Scientist: We have a nanobody designed against an EF-Tu/IF-2/RF-3 family GTPase from Timonella senegalensis.

The target sequence is: MGWFTRRKAEAPTVPGVPFVFLVEDLFIITGRGQVFTGKVESGTIAVGQRVNVNVSGHNFPAVVSGLEKFAEKATAASAGEVVGVLLKGLDPEAVPRVTLGSDNYIDASAIKNIQITQA

The starting nanobody is: QVQLVESGGGLVQAGGSLRLSCTASGRTSSINSMAWFRQAPGKEREFLATVFWSDGYTYYMDSVKGRFTISRDKGKNTVYLQMDSLKPEDTAVYYCTAKRPGQLQFIYWGQGTQVTVSS

Co-folded model of the target and the binder:
Amino acid sequence: MGWFTRRKAEAPTVPGVPFVFLVEDLFIITGRGQVFTGKVESGTIAVGQRVNVNVSGHNFPAVVSGLEKFAEKATAASAGEVVGVLLKGLDPEAVPRVTLGSDNYIDASAIKNIQITQA
Amino acid sequence: QVQLVESGGGLVQAGGSLRLSCTASGRTSSINSMAWFRQAPGKEREFLATVFWSDGYTYYMDSVKGRFTISRDKGKNTVYLQMDSLKPEDTAVYYCTAKRPGQLQFIYWGQGTQVTVSS
């Protein structure tokens, strides 16, 4: 019985290379989760990368599960690019919410304080 | 208060095209994103695509990528959905929707317009 185990390559982390993604807004898609829309201010964000989501000074770990540039799936986005970021593993309470009846909504000032950076 | 009015629905043969329009009126200055949903008979409402006013970011579900194009005319407070290569499974009521910054869900809804694709 021969087992063939391929070494699982981790997506390379680029040590010491910072990135900053500035969140402009977000929305939710049933079955996909939250999409963080915004612009890469510096560096490069990539699918599979471990990140910190900074919300009002508090860091929440997550992993980039997808990037969407103007209807195109992407594996990376660099400074100056507008992109939607999908995350996995983010604490569901990381982004503060106000529930009024059945509606979920977030204070607009809290959105402007959200950044995504390298872990 | 925001009112959304869809138009452009109708009957079309498979392989054909339609262009839907949706005009927003009322307190539209706070709207930062508009989107299209559809609901086929016996199915849940399905998100299709969105466009953001400030940065022009667009997001599409995989089911419509390459066939549908969302676009906006900021001067007319109007969003469009160009639907190409239509299939019978695209038959549904199509809803125009909108949100304010920080809202996770699209909370303003039009009455819908019927699209019927015959084989």
């Amino acid at each position: 019985m021969g087992w063939f185990t391929r070494r699982k390559a981790e997506a390379p982390t680029v040590p010491g290379v910072p990135f900053v993604f500035l969140v402009e807004d977000l929305f939710i898609i049933t079955g996909r989760g939250q999409v963080f829309t915004g612009k890469v201010e510096s560096g490069t964000i990539a699918v599979g990368q471990r990140v910190n989501v900074n919300v009002s000074g508090h860091n929440f770990p997550a992993v980039v599960s997808g990037l969407e540039k103007f209807a195109e799936k992407a594996t990376a986005a660099s400074a100056g690019e507008v992109v939607g970021v999908l995350l996995k593993g983010l604490d569901p309470e990381a982004v503060p919410r106000v529930t009024l009846g059945s509606d979920n909504y977030i204070d607009a000032s809290a959105i402007k304080n959200i950044q995504i950076t390298q872990a | 208060q925001v009112q959304l009015v869809e138009s452009g629905g109708g009957l079309v043969q498979a392989g054909g095209s339609l262009r839907l329009s949706c005009t927003a009126s009322g307190r539209t200055s706070s709207i930062n994103s508009m989107a299209w949903f559809r609901q086929a008979p016996g199915k849940e409402r399905e998100f299709l695509a969105t466009v953001f006013w400030s940065d022009g970011y667009t997001y599409y579900m995989d089911s419509v990528k390459g066939r549908f194009t969302i676009s906006r005319d900021k001067g007319k407070n109007t969003v469009y959905l160009q639907m190409d290569s239509l299939k019978p499974e695209d038959t549904a009521v199509y809803y125009c929707t909108a949100k304010r910054p920080g809202q996770l869900q699209f909370i303003y809804w039009g009455q819908g317009t019927q699209v019927t694709v015959s084989s």

How does it sit?

Colleague: All structures and outcomes here are computed, with no experimental measurements behind them. Numbering is sequential along each chain, without an antibody scheme. The binder's CDR2 lays F52, Y57 and Y59 across target strands bearing F27, T37 and E68. In CDR3, K99 forms a salt bridge with target D25, L104 pairs backbones with target I28, and F106 rests on target F27.

Scientist: What does the binder mutation F52P do?

Colleague: The modelled interface deteriorates sharply. F52 lies against target D25, F27 and T37, and with proline no reliable pose emerges. Losing the aromatic ring, constraining the backbone, or both may be responsible.

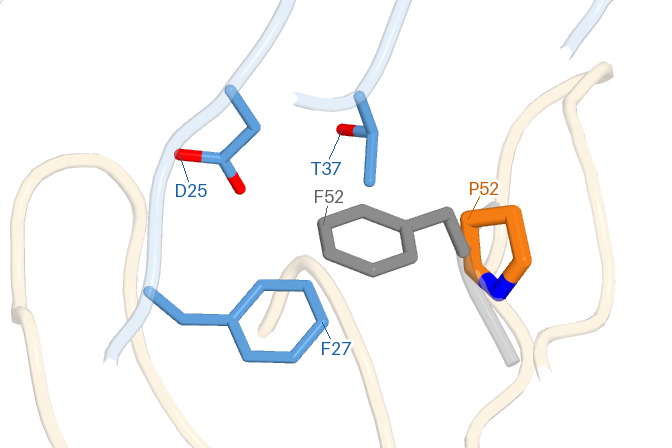
F52P beside target D25, F27 and T37, with the old side chain gray, the new orange and target residues blue. Throughout, dashed lines are the polar contacts of just the one model drawn; the text goes by what most predictions agree on, which may be fewer bonds.

Scientist: And Y57W+Y59F?

Colleague: The calculation favors the pair, which enters the working design. W57 keeps a hydrogen bond to target E68's backbone, loses one to G84's, and reaches target F27 and F70. F59 still touches target I29 and E68 but gives up F27, V35 and a hydrogen bond to R32. The broader tryptophan may compensate, though this round cannot separate the mutations.

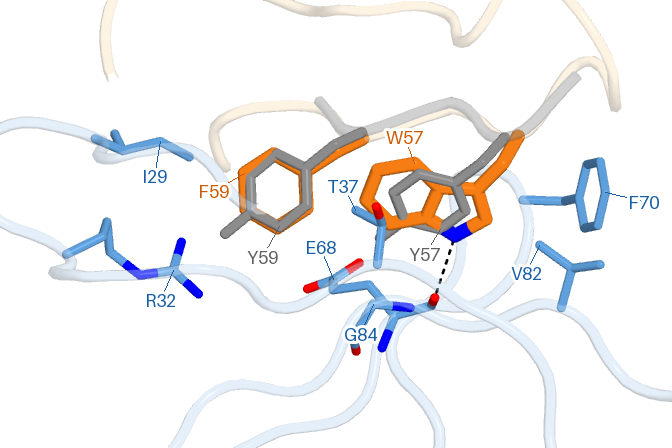
Y57W+Y59F among target I29, R32, E68 and F70.

Scientist: What about F106K in CDR3?

Colleague: It is strongly disfavored. The binder can no longer be placed with confidence, plausibly because a flexible, charged lysine replaces the ring resting on target F27.

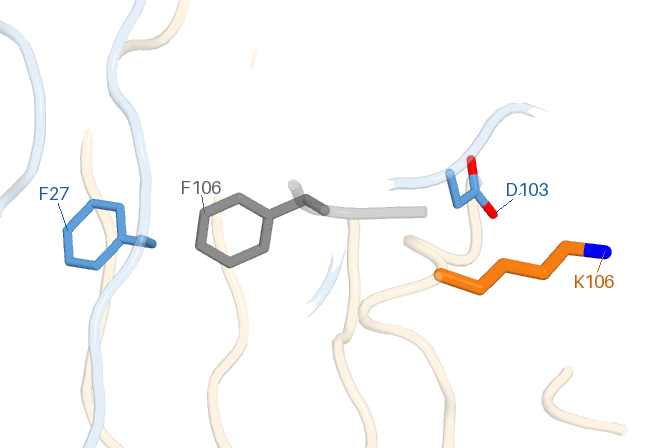
F106K laid onto the earlier pose, near target F27 and D103.

Scientist: How does N32F fare in CDR1?

Colleague: The modelled interface deteriorates greatly, leaving no dependable pose. N32 hydrogen-bonds to target D25; phenylalanine cannot, and its bulk may crowd that acidic group.

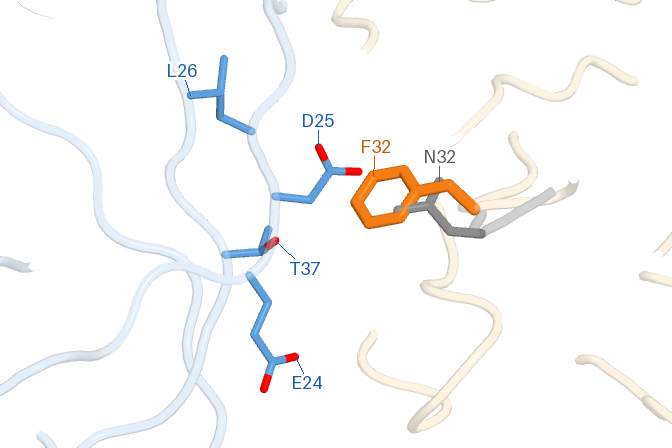
N32F laid onto the earlier pose, near target E24, D25 and L26.

Scientist: Suppose we combine W57V+F59N+P101N?

Colleague: That is heavily disfavored, and the pose becomes uncertain. Two rings covering target F27, I29 and F70 disappear, whereas P101 only grazes target D25 and I111. Lost aromatic packing is a likely cause, but the effects are entangled.

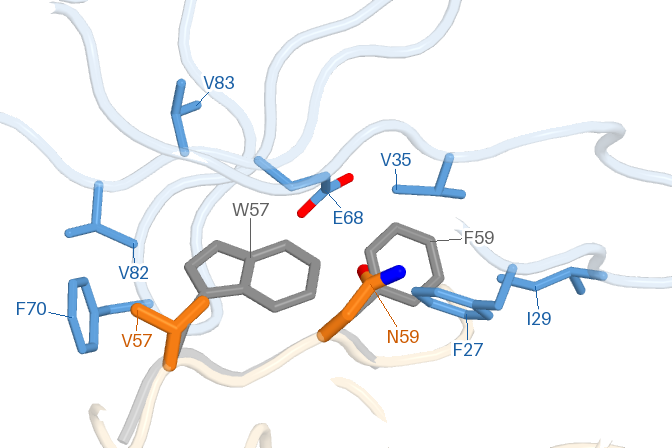
W57V+F59N near target F27, I29, E68 and F70.

Scientist: What happens with F52Y?

Colleague: The modelled interface improves, and Y52 is carried forward. The ring keeps its contacts with target D25, F27 and T37, while the added hydroxyl hydrogen-bonds to D25, which probably explains the gain.

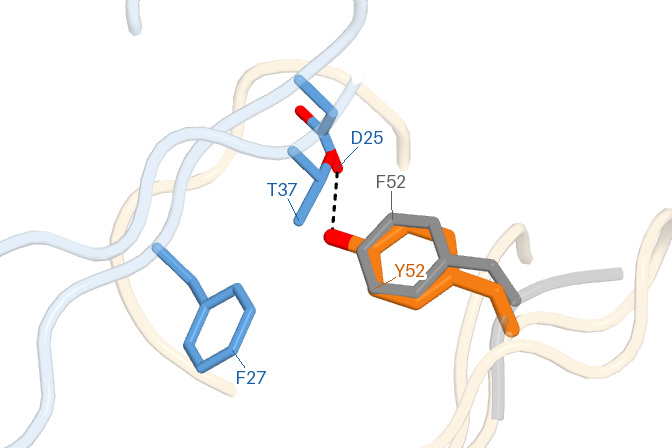
F52Y beside target D25, F27 and T37.

Scientist: And T50D+T58K+P101I?

Colleague: The calculation strongly disfavors them and finds no convincing pose. T50 touches target F27, T58 hydrogen-bonds to target A71's backbone, and P101 brushes target D25. A charge beside the aromatic ring could be costly, as could losing T58's hydroxyl.

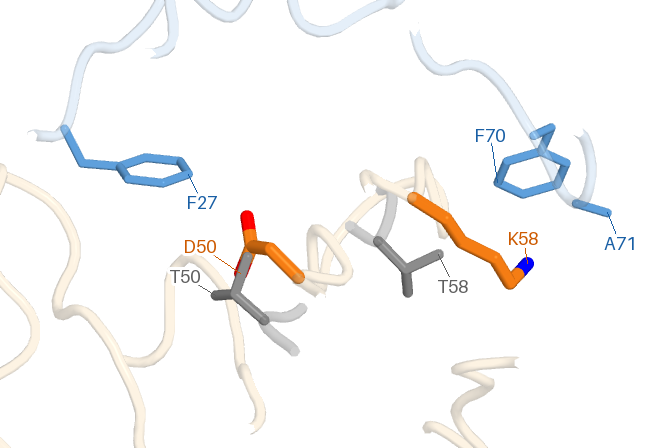
T50D+T58K near target F27, F70 and A71.

Scientist: What does W57V do alone?

Colleague: The modelled interface deteriorates severely, with no trustworthy pose. Tryptophan spans target F27, T37, F70 and V82 through G84. Valine is also hydrophobic, but presumably too small to cover that surface.

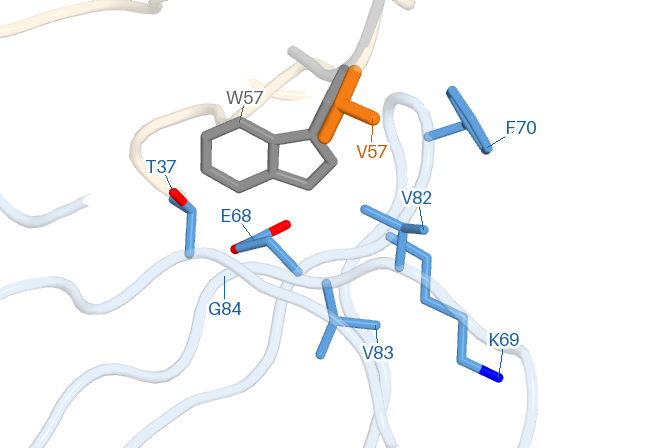
W57V among target T37, F70, V82 and G84.

Scientist: How about W57Y+F59Y+I107L?

Colleague: This round is strongly disfavored. The tyrosines recover their hydrogen bonds to target G84 and R32, but position 57 loses target F27 and F70, and L107 scarcely reaches target D103, where I107 sits snugly. The restored bonds apparently cannot offset the other changes.

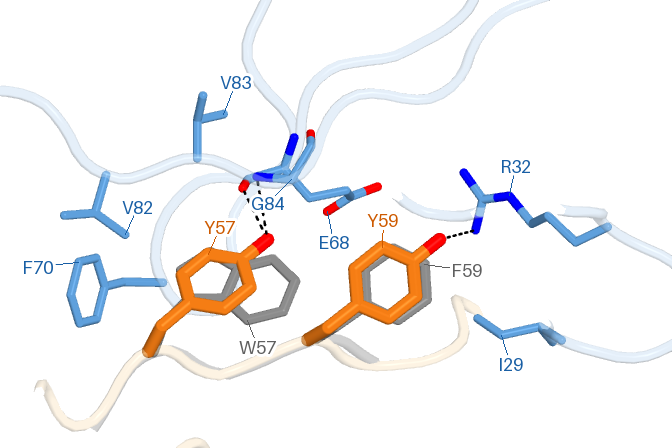
W57Y+F59Y near target R32, E68, F70 and G84.

Scientist: What about R100K?

Colleague: The prediction is essentially unchanged, so R100 stays. Arginine has no persistent target contact, and lysine keeps the charge while merely brushing target Y105.

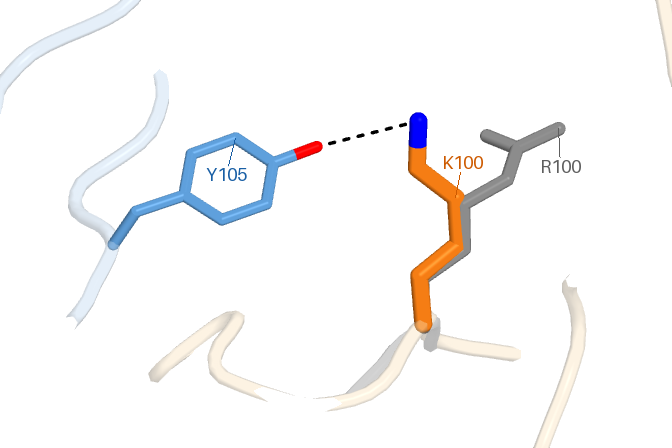
R100K near target Y105.

Scientist: And Y52L+L104Y?

Colleague: The modelled interface deteriorates drastically, and placement becomes unreliable. Position 52 loses its ring and the hydroxyl that bonds to target D25. Position 104 brings a polar group to where leucine meets target L26, I28 and I106. Either could be responsible.

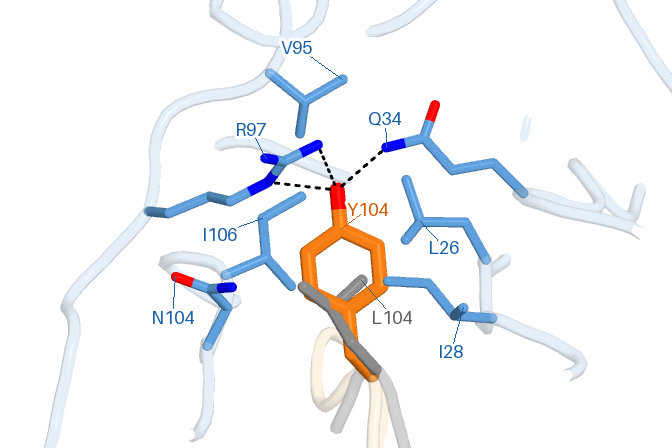
L104Y among target L26, I28, R97 and I106.

Scientist: What comes of Q105N?

Colleague: It is favored by the calculation and joins the working design. Glutamine has no lasting target contact, and the shorter asparagine only skims target S102 and N104. The contacts do not really explain this gain.

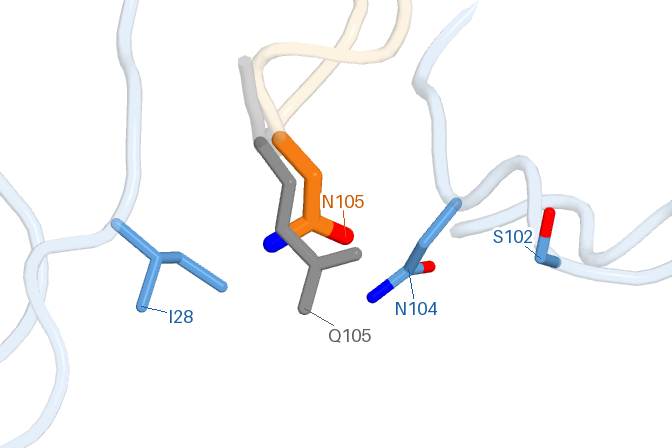
Q105N near target I28, S102 and N104.

Scientist: How does Q103R+F106Y+I107L do?

Colleague: It is heavily disfavored. R103 trades a hydrogen bond for a salt bridge with target D103, but Y106 hardly meets target F27, and L107 hardly meets target D103. Binder L104 also loses its backbone bond to target I28, suggesting that the loop sits less well.

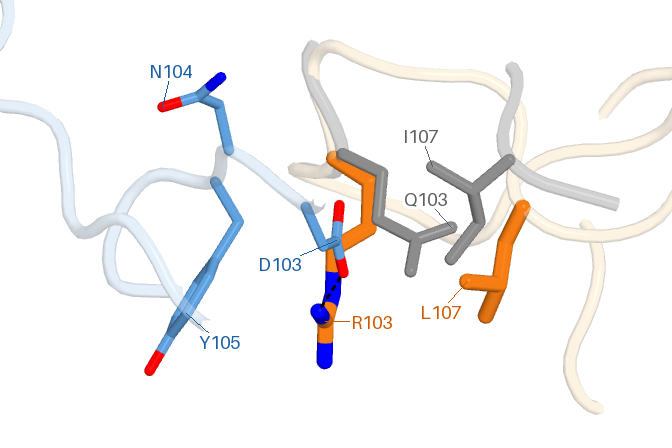
Q103R+I107L beside target D103, N104 and Y105.

Scientist: And G56R+G102E+F106Y?

Colleague: The modelled interface deteriorates. E102 keeps the backbone bond to target I106 but loses the one to target D25, perhaps through repulsion between the acids. R56, like glycine, only grazes target F70, and Y106 retains target F27. Binder W57 also exchanges target F70 for V35, so the cause remains uncertain.

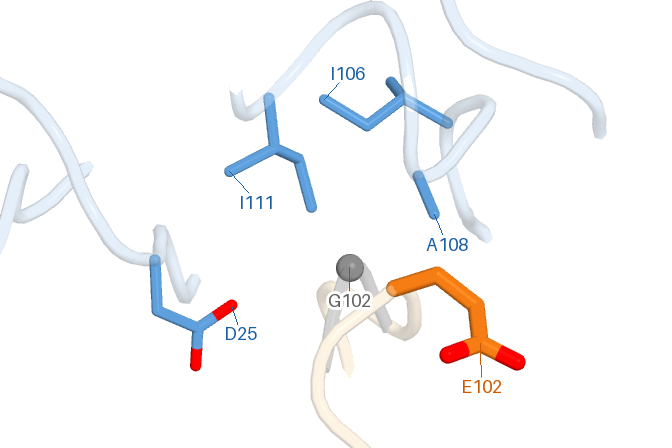
G102E near target D25, I106, A108 and I111.

Scientist: What about W53L+P101L+L104F?

Colleague: The modelled interface improves, and all three are kept. F104 preserves the backbone bonds to target I28 and N104 while adding contact with target V95, Y105 and I106. L101 settles against target A108, and binder K99 gains a hydrogen bond to target L26's backbone. Position 53 has no steady contact either way. Fuller CDR3 packing plausibly helps, though no mutation is isolated.

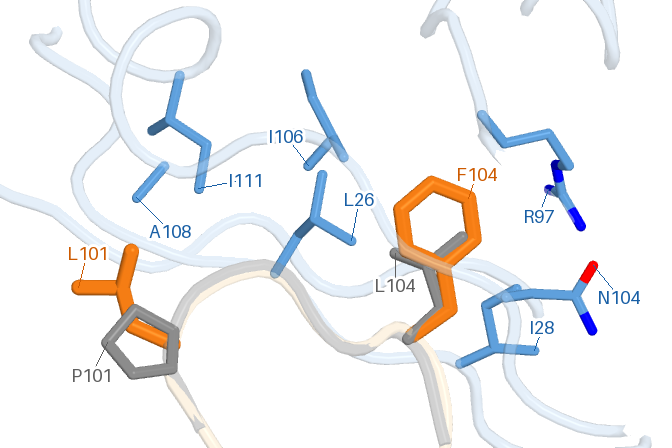
P101L+L104F among target L26, I28, I106 and A108.

Scientist: What does F104T do?

Colleague: The calculation strongly disfavors it. Threonine keeps the backbone pairing and adds a hydrogen bond to target N104's backbone, but no longer reaches target V95 or R97. Binder N32 and Q103 also lose their hydrogen bonds to target D25 and D103, respectively. This site seems to prefer nonpolar bulk.

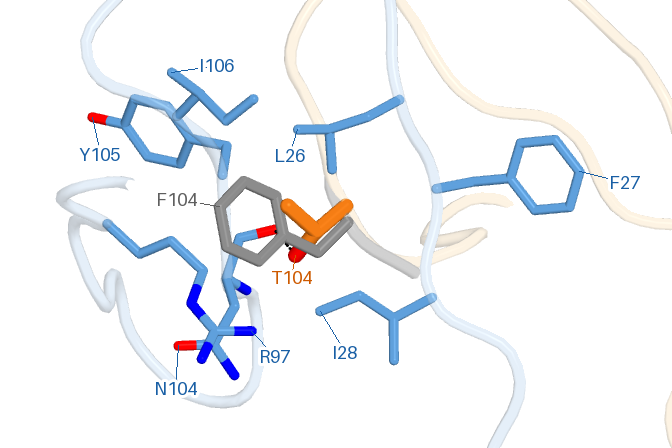
F104T among target L26, I28, R97 and N104.

Scientist: And Y52F+I107L?

Colleague: The modelled interface deteriorates. F52 keeps its packing but cannot hydrogen-bond to target D25, while L107 still touches target D103. Binder T58 also loses a bond to target A71. This fits the earlier benefit of Y52's hydroxyl, although I107L may contribute.

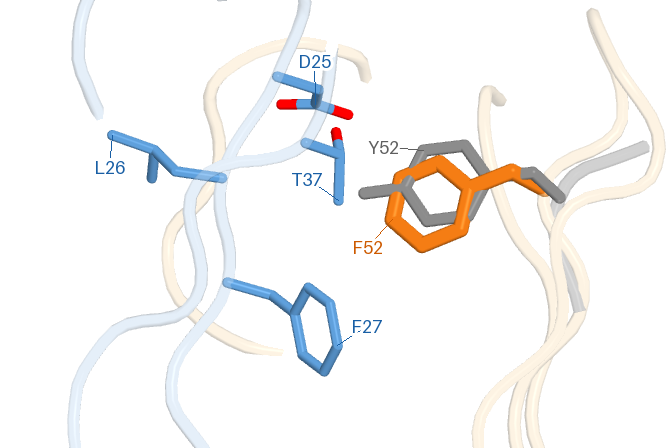
Y52F beside target D25, F27 and T37.

Scientist: How does F59Y fare alone?

Colleague: It is disfavored. Tyrosine keeps target I29 and E68 and adds a hydrogen bond to target R32, but binder N32 loses its bond to target D25, and L101 leaves target A108. Accommodating the hydroxyl may shift the binder at the expense of distant contacts.

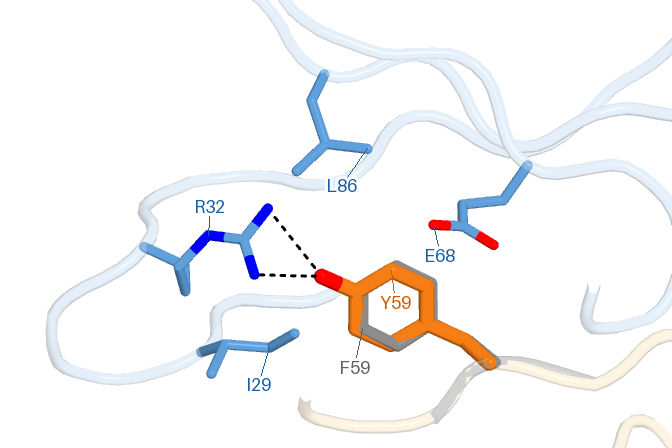
F59Y near target I29, R32 and E68.

Scientist: Which design is best overall?

Colleague: The one carrying F52Y+W53L+Y57W+Y59F+P101L+L104F+Q105N. The calculation favors it greatly over the start and models its interface with confidence.

Its sequence is: QVQLVESGGGLVQAGGSLRLSCTASGRTSSINSMAWFRQAPGKEREFLATVYLSDGWTFYMDSVKGRFTISRDKGKNTVYLQMDSLKPEDTAVYYCTAKRLGQFNFIYWGQGTQVTVSS

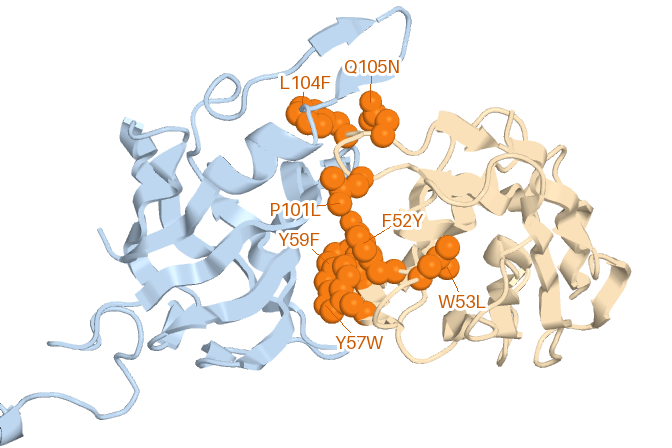
The final complex, with the target pale blue, the binder pale orange and side chains that differ from the start as orange spheres.

Scientist: So what does this target want from a binder?

Colleague: The predictions favor aromatic coverage of its strands: binder W57 spanning target F27 to F70, F59 against target I29, and F106 on target F27. At binder 104 they favor a large nonpolar side chain, phenylalanine in the best design, with its backbone bonded to target I28 and N104. Around target D25 they favor polar partners, namely binder N32, Y52, K99 and the G102 backbone.

They disfavor proline at binder 52, valine at 57, threonine at 104, lysine at 106 and phenylalanine at 32. Acids at 50 and 102 are suspect too, though seen only in combinations. An added hydrogen bond appears to help when existing contacts survive, as with Y52, but not when others are lost, as with Y59 or T104.